Side-chain replacements in a minibinder against a bacterial CoA-binding domain-containing protein

The target, a bacterial CoA-binding domain-containing protein, has the sequence: MLSEETIYSFLNARSLAVFGVSRDPEKYGYKVYKTLKEKWLRVFAINPRADEVDGDPVYPNLHALPETPEAIVTVVPPEVTKQVVTDVLAAGIRKIWMQPGSEHEEAVRQAQESGATVVHGGPCIMVVAKTHLR

The starting design, a helical minibinder of 78 residues, has the sequence: MTLNELFDEAEAVQVQILRTKDKAERRRLLEELKGLERQYVALAKEIAESGEDPNLAPENNPQIAFMRGQIRYMEAMQ

Folding the sequences together gives this model.
Amino acid sequence: MLSEETIYSFLNARSLAVFGVSRDPEKYGYKVYKTLKEKWLRVFAINPRADEVDGDPVYPNLHALPETPEAIVTVVPPEVTKQVVTDVLAAGIRKIWMQPGSEHEEAVRQAQESGATVVHGGPCIMVVAKTHLR
Amino acid sequence: MTLNELFDEAEAVQVQILRTKDKAERRRLLEELKGLERQYVALAKEIAESGEDPNLAPENNPQIAFMRGQIRYMEAMQ
Repeated sequence: MLSEETIYSFLNARSLAVFGVSRDPEKYGYKVYKTLKEKWLRVFAINPRADEVDGDPVYPNLHALPETPEAIVTVVPPEVTKQVVTDVLAAGIRKIWMQPGSEHEEAVRQAQESGATVVHGGPCIMVVAKTHLR
Repeated sequence: MTLNELFDEAEAVQVQILRTKDKAERRRLLEELKGLERQYVALAKEIAESGEDPNLAPENNPQIAFMRGQIRYMEAMQ
């Protein structure tokens, strides 16, 4: 369902925030964060229950970030994604990537109705970034 | 192979699938990915059953859910 144009629009974002970053290097959220840090200059980690990952700051929520990111990635359970999307749209962010396992159908609809670019339905940002961004 | 090594190898195979245009090679790589998922699940289940890390059980393991989702996505692309 997703077009290459949708994916490339997201990949062109200058800054990202990742919701669901873990300090545990074997966890999905950690792997997503570290992969994105290798590909983007500005990647913020968000997790309400952690304060750092590999010496990088972890912020408790979107509003604690030092700047508003252009795009966000969710690696949280679908129910959490629903609230994250509400907050993200309220902050004016219109580029949203929901990792496999993090998607919420209502959240997708809500974001799309607000005019957001939404990547959902299977693409993994780790794999896509390594394939497309070298 | 450890769980981490299996997960990382599965990611590498996914990248190869997206980069490969030959249909037969993509099918072979997809079967390799499915094999890695089965190995991951079997090892995670063994570790969970030993009591070392009960959160690795397949019903509670987000990494297994991710791998299965990726397999479904890659299959749909064929």

The binder meets the target with its first and third helices. On the first, N4, F7 and D8 gather around target K31, while E11, Q14, V15, L18 and R19 run along the target helix bearing V127, K130 and T131. On the third, Q63, F66 and Y73 face target loops that include K27, P100 and G122 to C124, with F66 also touching target Y28. Every structure and every statement about binding here comes from computation, with no experimental measurement behind it. Each variant is compared with the parent sequence, meaning the best design found up to that point.

Engineered into the parent sequence, D8T/Y73V is predicted to loosen binding greatly, and is not kept. In the parent, D8 forms a salt bridge with target K31, and Y73 lies against target G122 and P123. The variant cannot be placed reliably on the target. Threonine lacks the charge and valine the reach of the original residues, so either loss could be responsible.

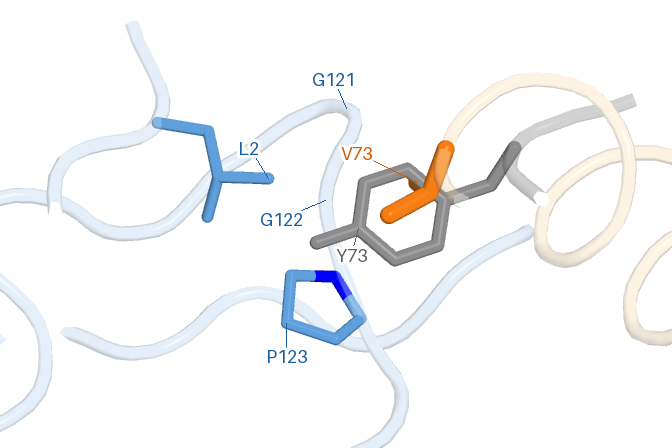
Y73V is shown beside target L2, G121, G122 and P123, with the old side chain gray, the new one orange and target residues blue, as in all the close-ups. In every panel, a dashed line is a polar contact in that particular model; the description keeps to bonds found in a majority of the models.

The next change to the binder is Q63E, and the computed outcome for binding is essentially no change. Like the glutamine, the glutamate rests on target K27, and it adds packing and a backbone hydrogen bond with target Y28. Binder F7 also reaches target M126. These additions bring no evident advantage, and the parent stays.

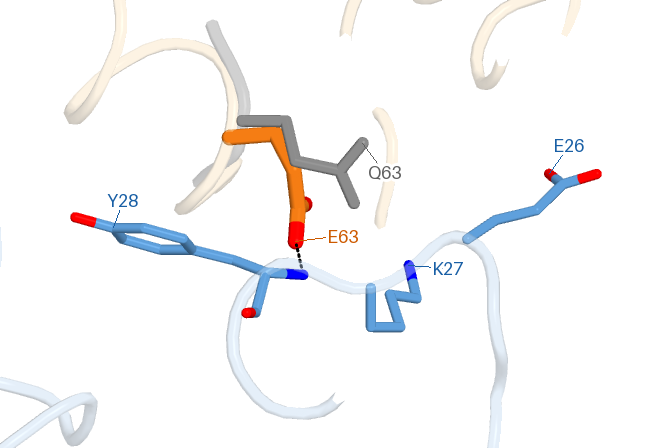
Q63E is shown with target E26, K27 and Y28.

R19K is predicted to be neutral for binding relative to the parent sequence, and is set aside. The arginine donates a hydrogen bond to the backbone of target K130 but sits near the like charge of target R134. The lysine does neither and leans on target T131 instead. A favorable and an unfavorable interaction may be cancelling as both disappear.

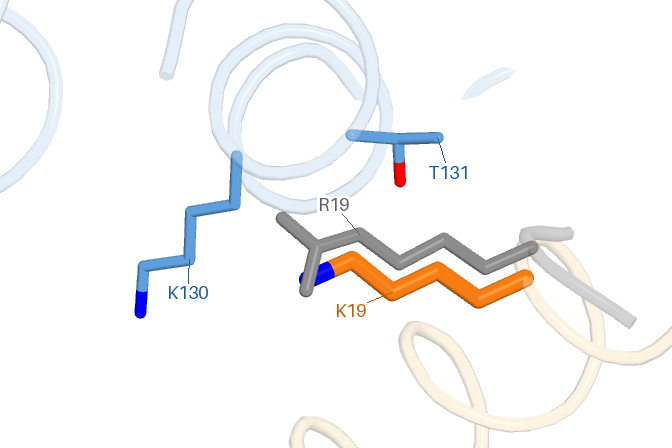
R19K is shown with target K130 and T131.

For variant E11Q/V15I/L18I/Y73K, predicted affinity falls far below that of the parent, which is retained. Originally E11 pairs with target K130, V15 and L18 cover target V127, and Y73 meets target G122 and P123. The model finds no dependable arrangement for the new complex. The variant removes an acid, reshapes a hydrophobic patch and exchanges a ring for a charged chain, and these effects cannot be separated.

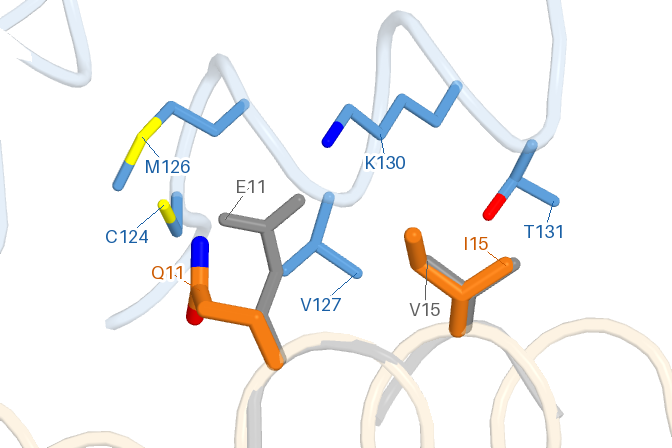
E11Q and V15I are shown near target C124, M126, V127, K130 and T131, with the variant laid onto the earlier design's pose.

The affinity computed for Q63S shows no real departure from the parent sequence. The short serine gives up the glutamine's contact with target K27, while binder F7 again picks up target M126. Since glutamine, glutamate and serine perform alike, position 63 appears to contribute little. The parent is unchanged.

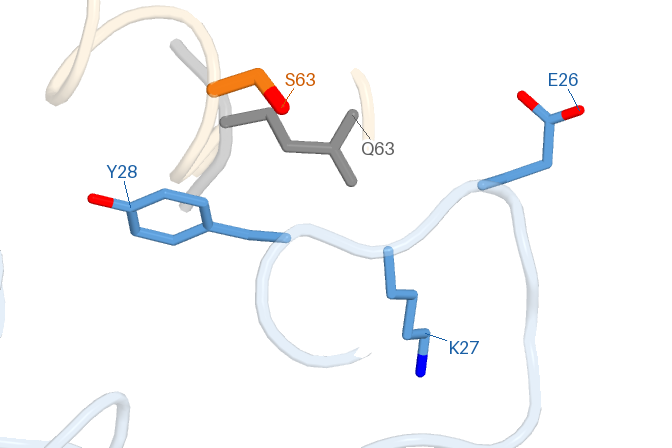
Q63S is shown with target E26, K27 and Y28.

F7Y/F66Y yields a binder that is expected to grip the target about as firmly as the parent, and it is not adopted. The ring at position 7 stays against target K31. The ring at 66 keeps target Y28 and P100 but loses C124, and binder Q70 gains a hydrogen bond to the backbone of target G122. The added hydroxyls seem tolerable together, perhaps because most of the aromatic packing survives.

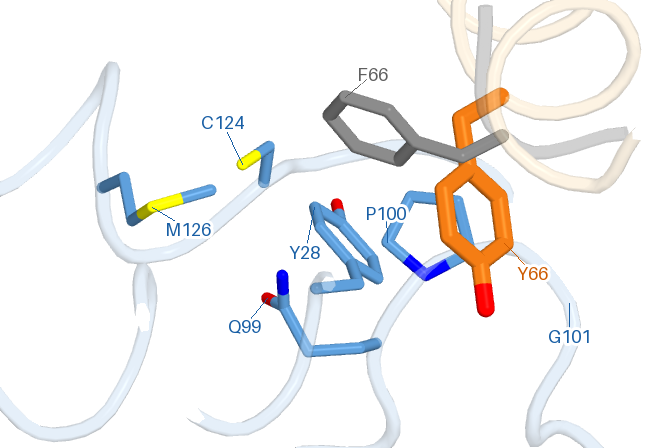
F66Y is shown among target Y28, Q99, P100, G101, C124 and M126.

Introducing L33D/E59D tightens predicted binding, and this variant becomes the parent sequence. Position 33 lies in the binder's second helix and position 59 in a loop, and neither makes lasting contact with the target before or after. Elsewhere, binder V15 gains target K130, and binder Q70 settles against target C124 and hydrogen bonds to its backbone. A small shift in how the helices sit could be the cause, but the contacts do not show how either replacement would produce it.

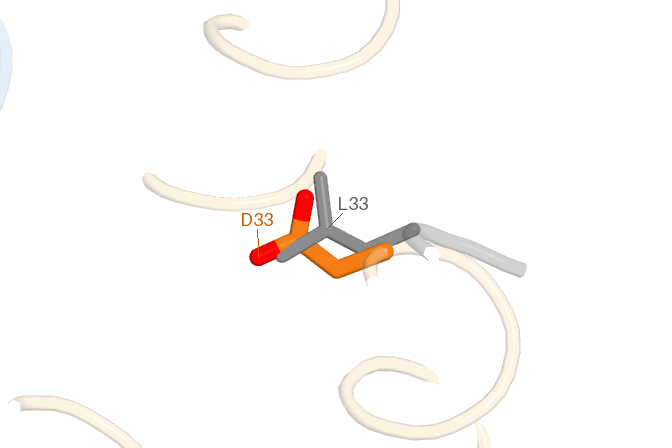
L33D is shown, with no target residue near enough to be drawn.

The binder next receives N4H/V15D/R19Q/Q70L, and the predicted outcome is a steep decline, so the parent stands. In the parent, N4 hydrogen bonds to target K31, R19 and Q70 bond to the backbone at target K130 and C124 respectively, and V15 touches target V127 and K130. The variant has no trustworthy bound structure. Placing aspartate against the nonpolar target V127 is a plausible cost, although the other replacements may share the blame.

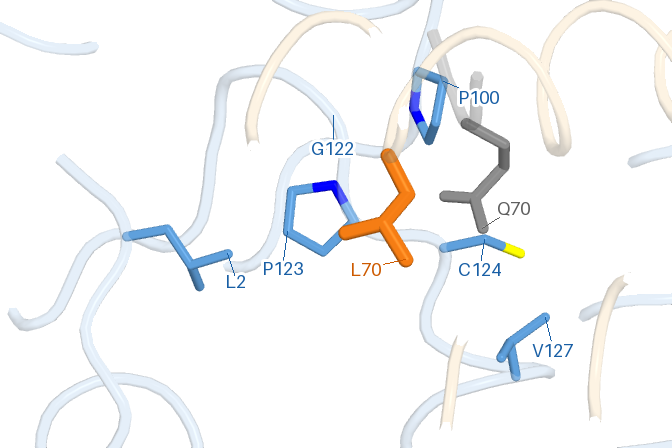
Q70L is shown with target L2, P100, G122, P123, C124 and V127.

N4E/E11D is likely, by the model's estimate, to be detrimental to binding, and is discarded. N4 rests on target E26 and hydrogen bonds to target K31. Glutamate there forms a salt bridge with the lysine, but also brings its negative charge close to E26. The shorter D11 preserves the salt bridge to target K130. Repulsion at position 4 is a reasonable explanation, though the shortening at 11 may also matter.

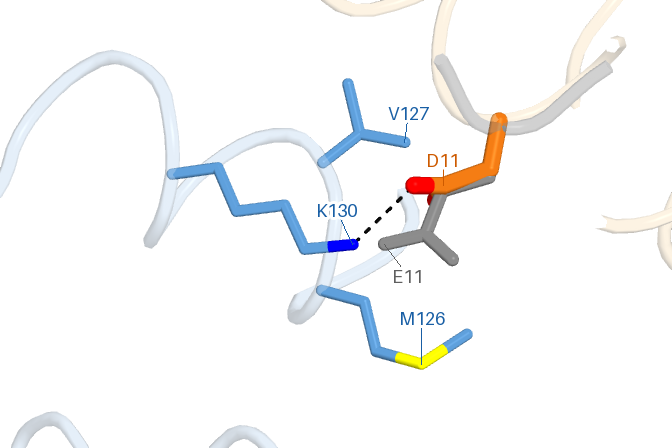
E11D is shown with target M126, V127 and K130.

In variant D8E/A65V/F66L/M74E, computed affinity roughly matches that of the parent, which remains in place. E8 loses the salt bridge to target K31, and L66 keeps target Y28 and C124 while letting go of P100 and M126. V65, like the alanine, only grazes target P100 and G101, and E74 loses the methionine's faint touch on target V127. Binder Q63 gains a hydrogen bond to the backbone of target E26, while binder N4 and Q70 lose packing. The contacts do not explain why so much loss costs so little.

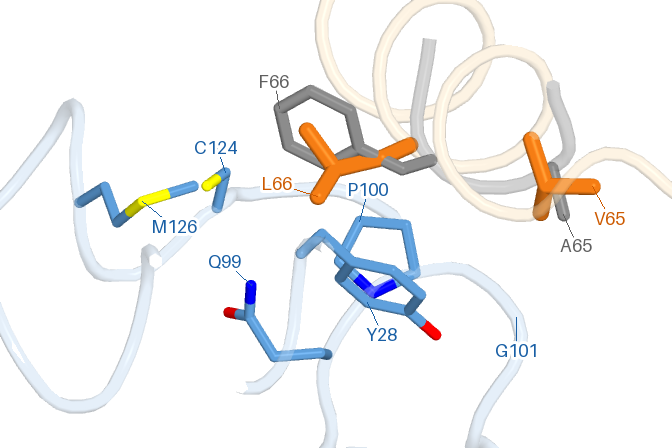
F66L and A65V are shown with target Y28, Q99, P100, G101, C124 and M126.

The predicted affinity of D8Q marks a decline from the parent sequence, and the aspartate is retained. The neutral glutamine makes no persistent contact in place of the salt bridge to target K31. Glutamate also lost that bridge in the preceding variant without an overall penalty. A negative charge near the lysine may therefore help even without direct pairing, or the accompanying replacements may have compensated there.

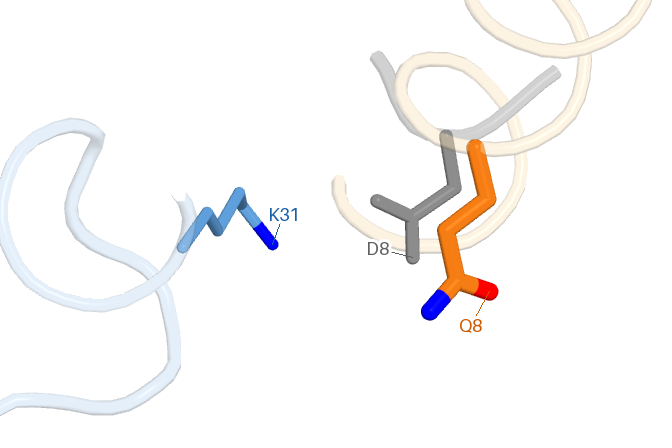
D8Q is shown with target K31.

N4H/F7Y/V15L/A65H gives a binder predicted to hold the target far less firmly than the parent, and it is dropped. No credible complex emerges to show what becomes of N4 and F7 at target K31, V15 at target V127 and K130, or A65 beside target P100 and G101. Every replacement adds bulk, so crowding is possible. F7Y was tolerated earlier, which directs suspicion toward the others without singling one out.

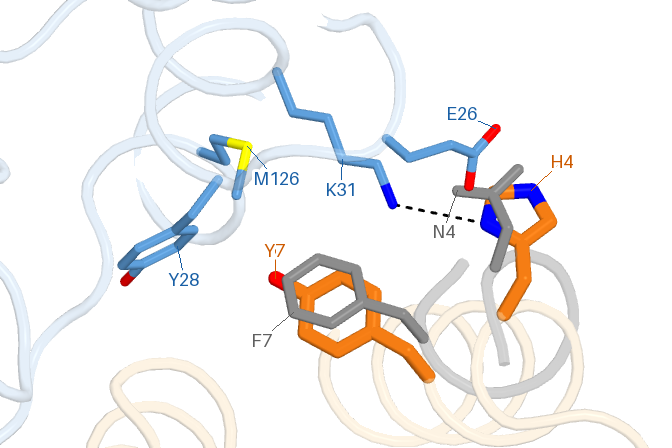
F7Y and N4H are shown with target E26, Y28, K31 and M126.

Built into the parent sequence, Q70F strengthens modelled binding and is carried forward. The glutamine's packing and backbone hydrogen bond at target C124 disappear, and the ring only brushes target G122 and V127. However, binder P62 now meets target Y28, and binder F66 reaches target V127. The benefit may come from a reseating of the third helix more than from the ring's own contacts.

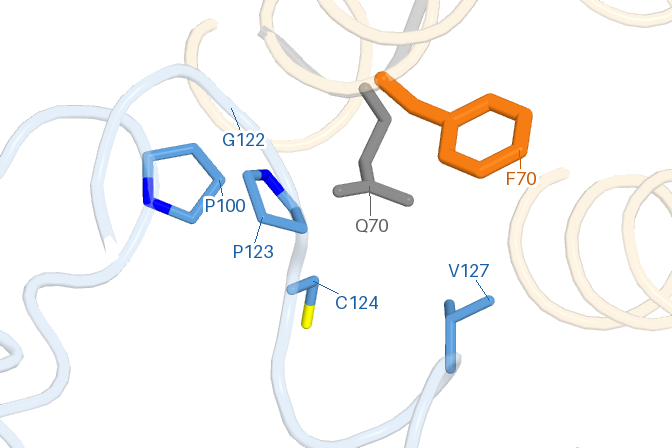
Q70F is shown with target P100, G122, P123, C124 and V127.

A further change to the third helix is G69S. The predicted outcome is an improvement, and the serine joins the parent sequence. Glycine makes only glancing contact with target P100, G121 and G122. Serine sits against P100 and hydrogen bonds to the backbone of G122, and binder A65 also closes onto P100. A small hydroxyl-bearing side chain seems well suited to this glycine-rich loop, whose backbone is accessible at short range.

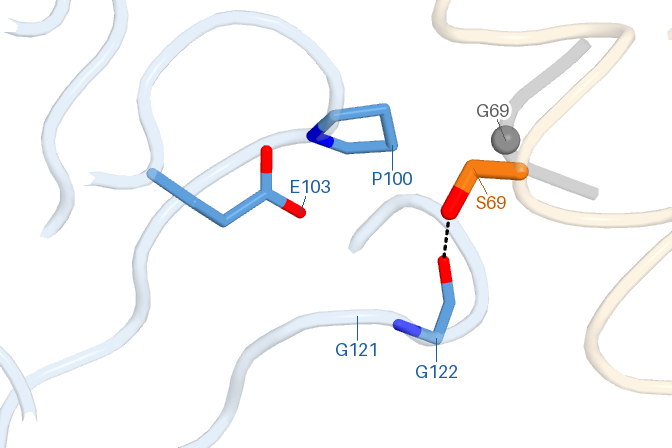
G69S is shown with target P100, E103, G121 and G122.

R19K/E52K/P58E/M77R is expected to be beneficial for binding, and all four replacements enter the parent sequence. K19 again exchanges the backbone hydrogen bond at target K130 for contact with T131. Loop positions 52 and 58 of the binder stay clear of the target. R77, near the end of the third helix, hydrogen bonds to the backbone of target L2, where methionine had no stable contact. As R19K alone was neutral in an earlier parent, this new bond is an attractive explanation, but no variant isolates it.

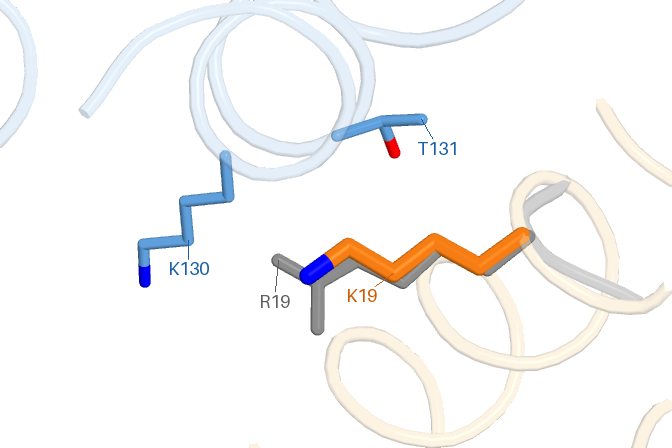
R19K is shown with target K130 and T131.

With variant F7W/S69N/F70M/Y73F, modelled affinity decreases sharply, and the parent is kept. W7 retains target Y28 but loses K31 and M126. N69 touches target G122 but gives up the serine's hydrogen bond and its contact with target P100. M70 adds target C124 and V127 to the P123 contact that F70 has by now acquired, and F73 keeps target P123 while trading L2 and G122 for I7. Binder N4 switches from packing to hydrogen bonding with target E26, and binder E11 leaves target M126. The losses at 7, 69 and 73 plausibly outweigh the gains.

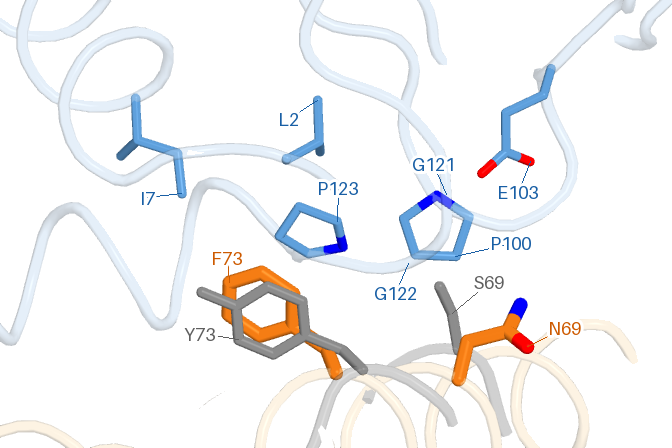
Y73F and S69N are shown with target L2, I7, P100, E103, G121, G122 and P123.

For A65V/Y73F, the calculated affinity is a decline from the parent sequence, and neither replacement is kept. V65 adds target G101 to the alanine's contact with P100. F73 keeps target L2 and P123 but, as in the previous variant, loses G122. Because A65V was present in an earlier neutral variant, the missing tyrosine hydroxyl is the likelier cause, although valine might fit less well now that position 65 lies closer to the target.

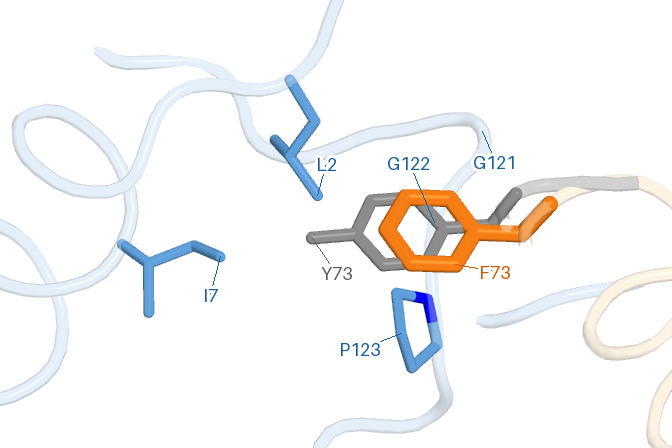
Y73F is shown with target L2, I7, G121, G122 and P123.

The best design overall carries R19K/L33D/E52K/P58E/E59D/G69S/Q70F/M77R. It is predicted to bind far better than the starting design, with a confidently modelled interface, and its sequence is: MTLNELFDEAEAVQVQILKTKDKAERRRLLEEDKGLERQYVALAKEIAESGKDPNLAEDNNPQIAFMRSFIRYMEARQ

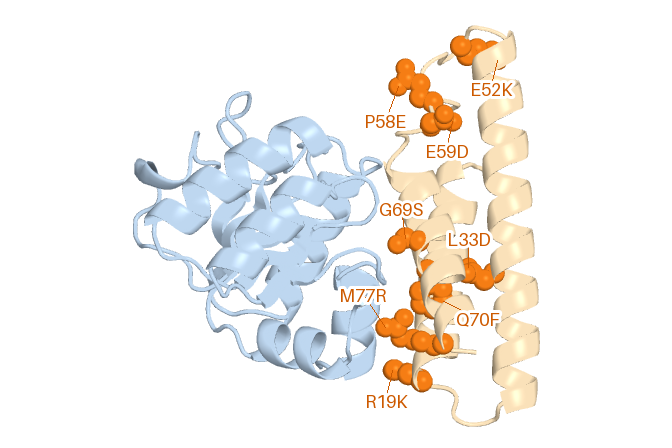
The whole final complex is shown with the target pale blue, the binder pale orange and the side chains that differ from the start as orange spheres.

On the binder's first helix, the predictions favor acids at 8 and 11 facing target K31 and K130, a neutral amide at 4 between target E26 and K31, and phenylalanine or tyrosine at 7. Q14, V15 and L18 cover target V127, and are best left alone on the available evidence, since positions 15 and 18 were changed only in combinations that fared badly. Position 19 accepts lysine or arginine.

On the third helix, the predictions favor a hydrophobic side chain at 66 against target Y28, serine at 69 to bond with the backbone of target G122, and phenylalanine at 70 and tyrosine at 73 around target P123. P62 and A65 add packing on target Y28 and P100, arginine at 77 may help by reaching the backbone of target L2, and position 63 is permissive. The clearest thing to avoid is neutralizing position 8. With less certainty, because they were tested in combination, the predictions also disfavor an acid at 4 beside target E26, a charge at 15, larger residues at 7 and 69 such as tryptophan and asparagine, and loss of the tyrosine at 73.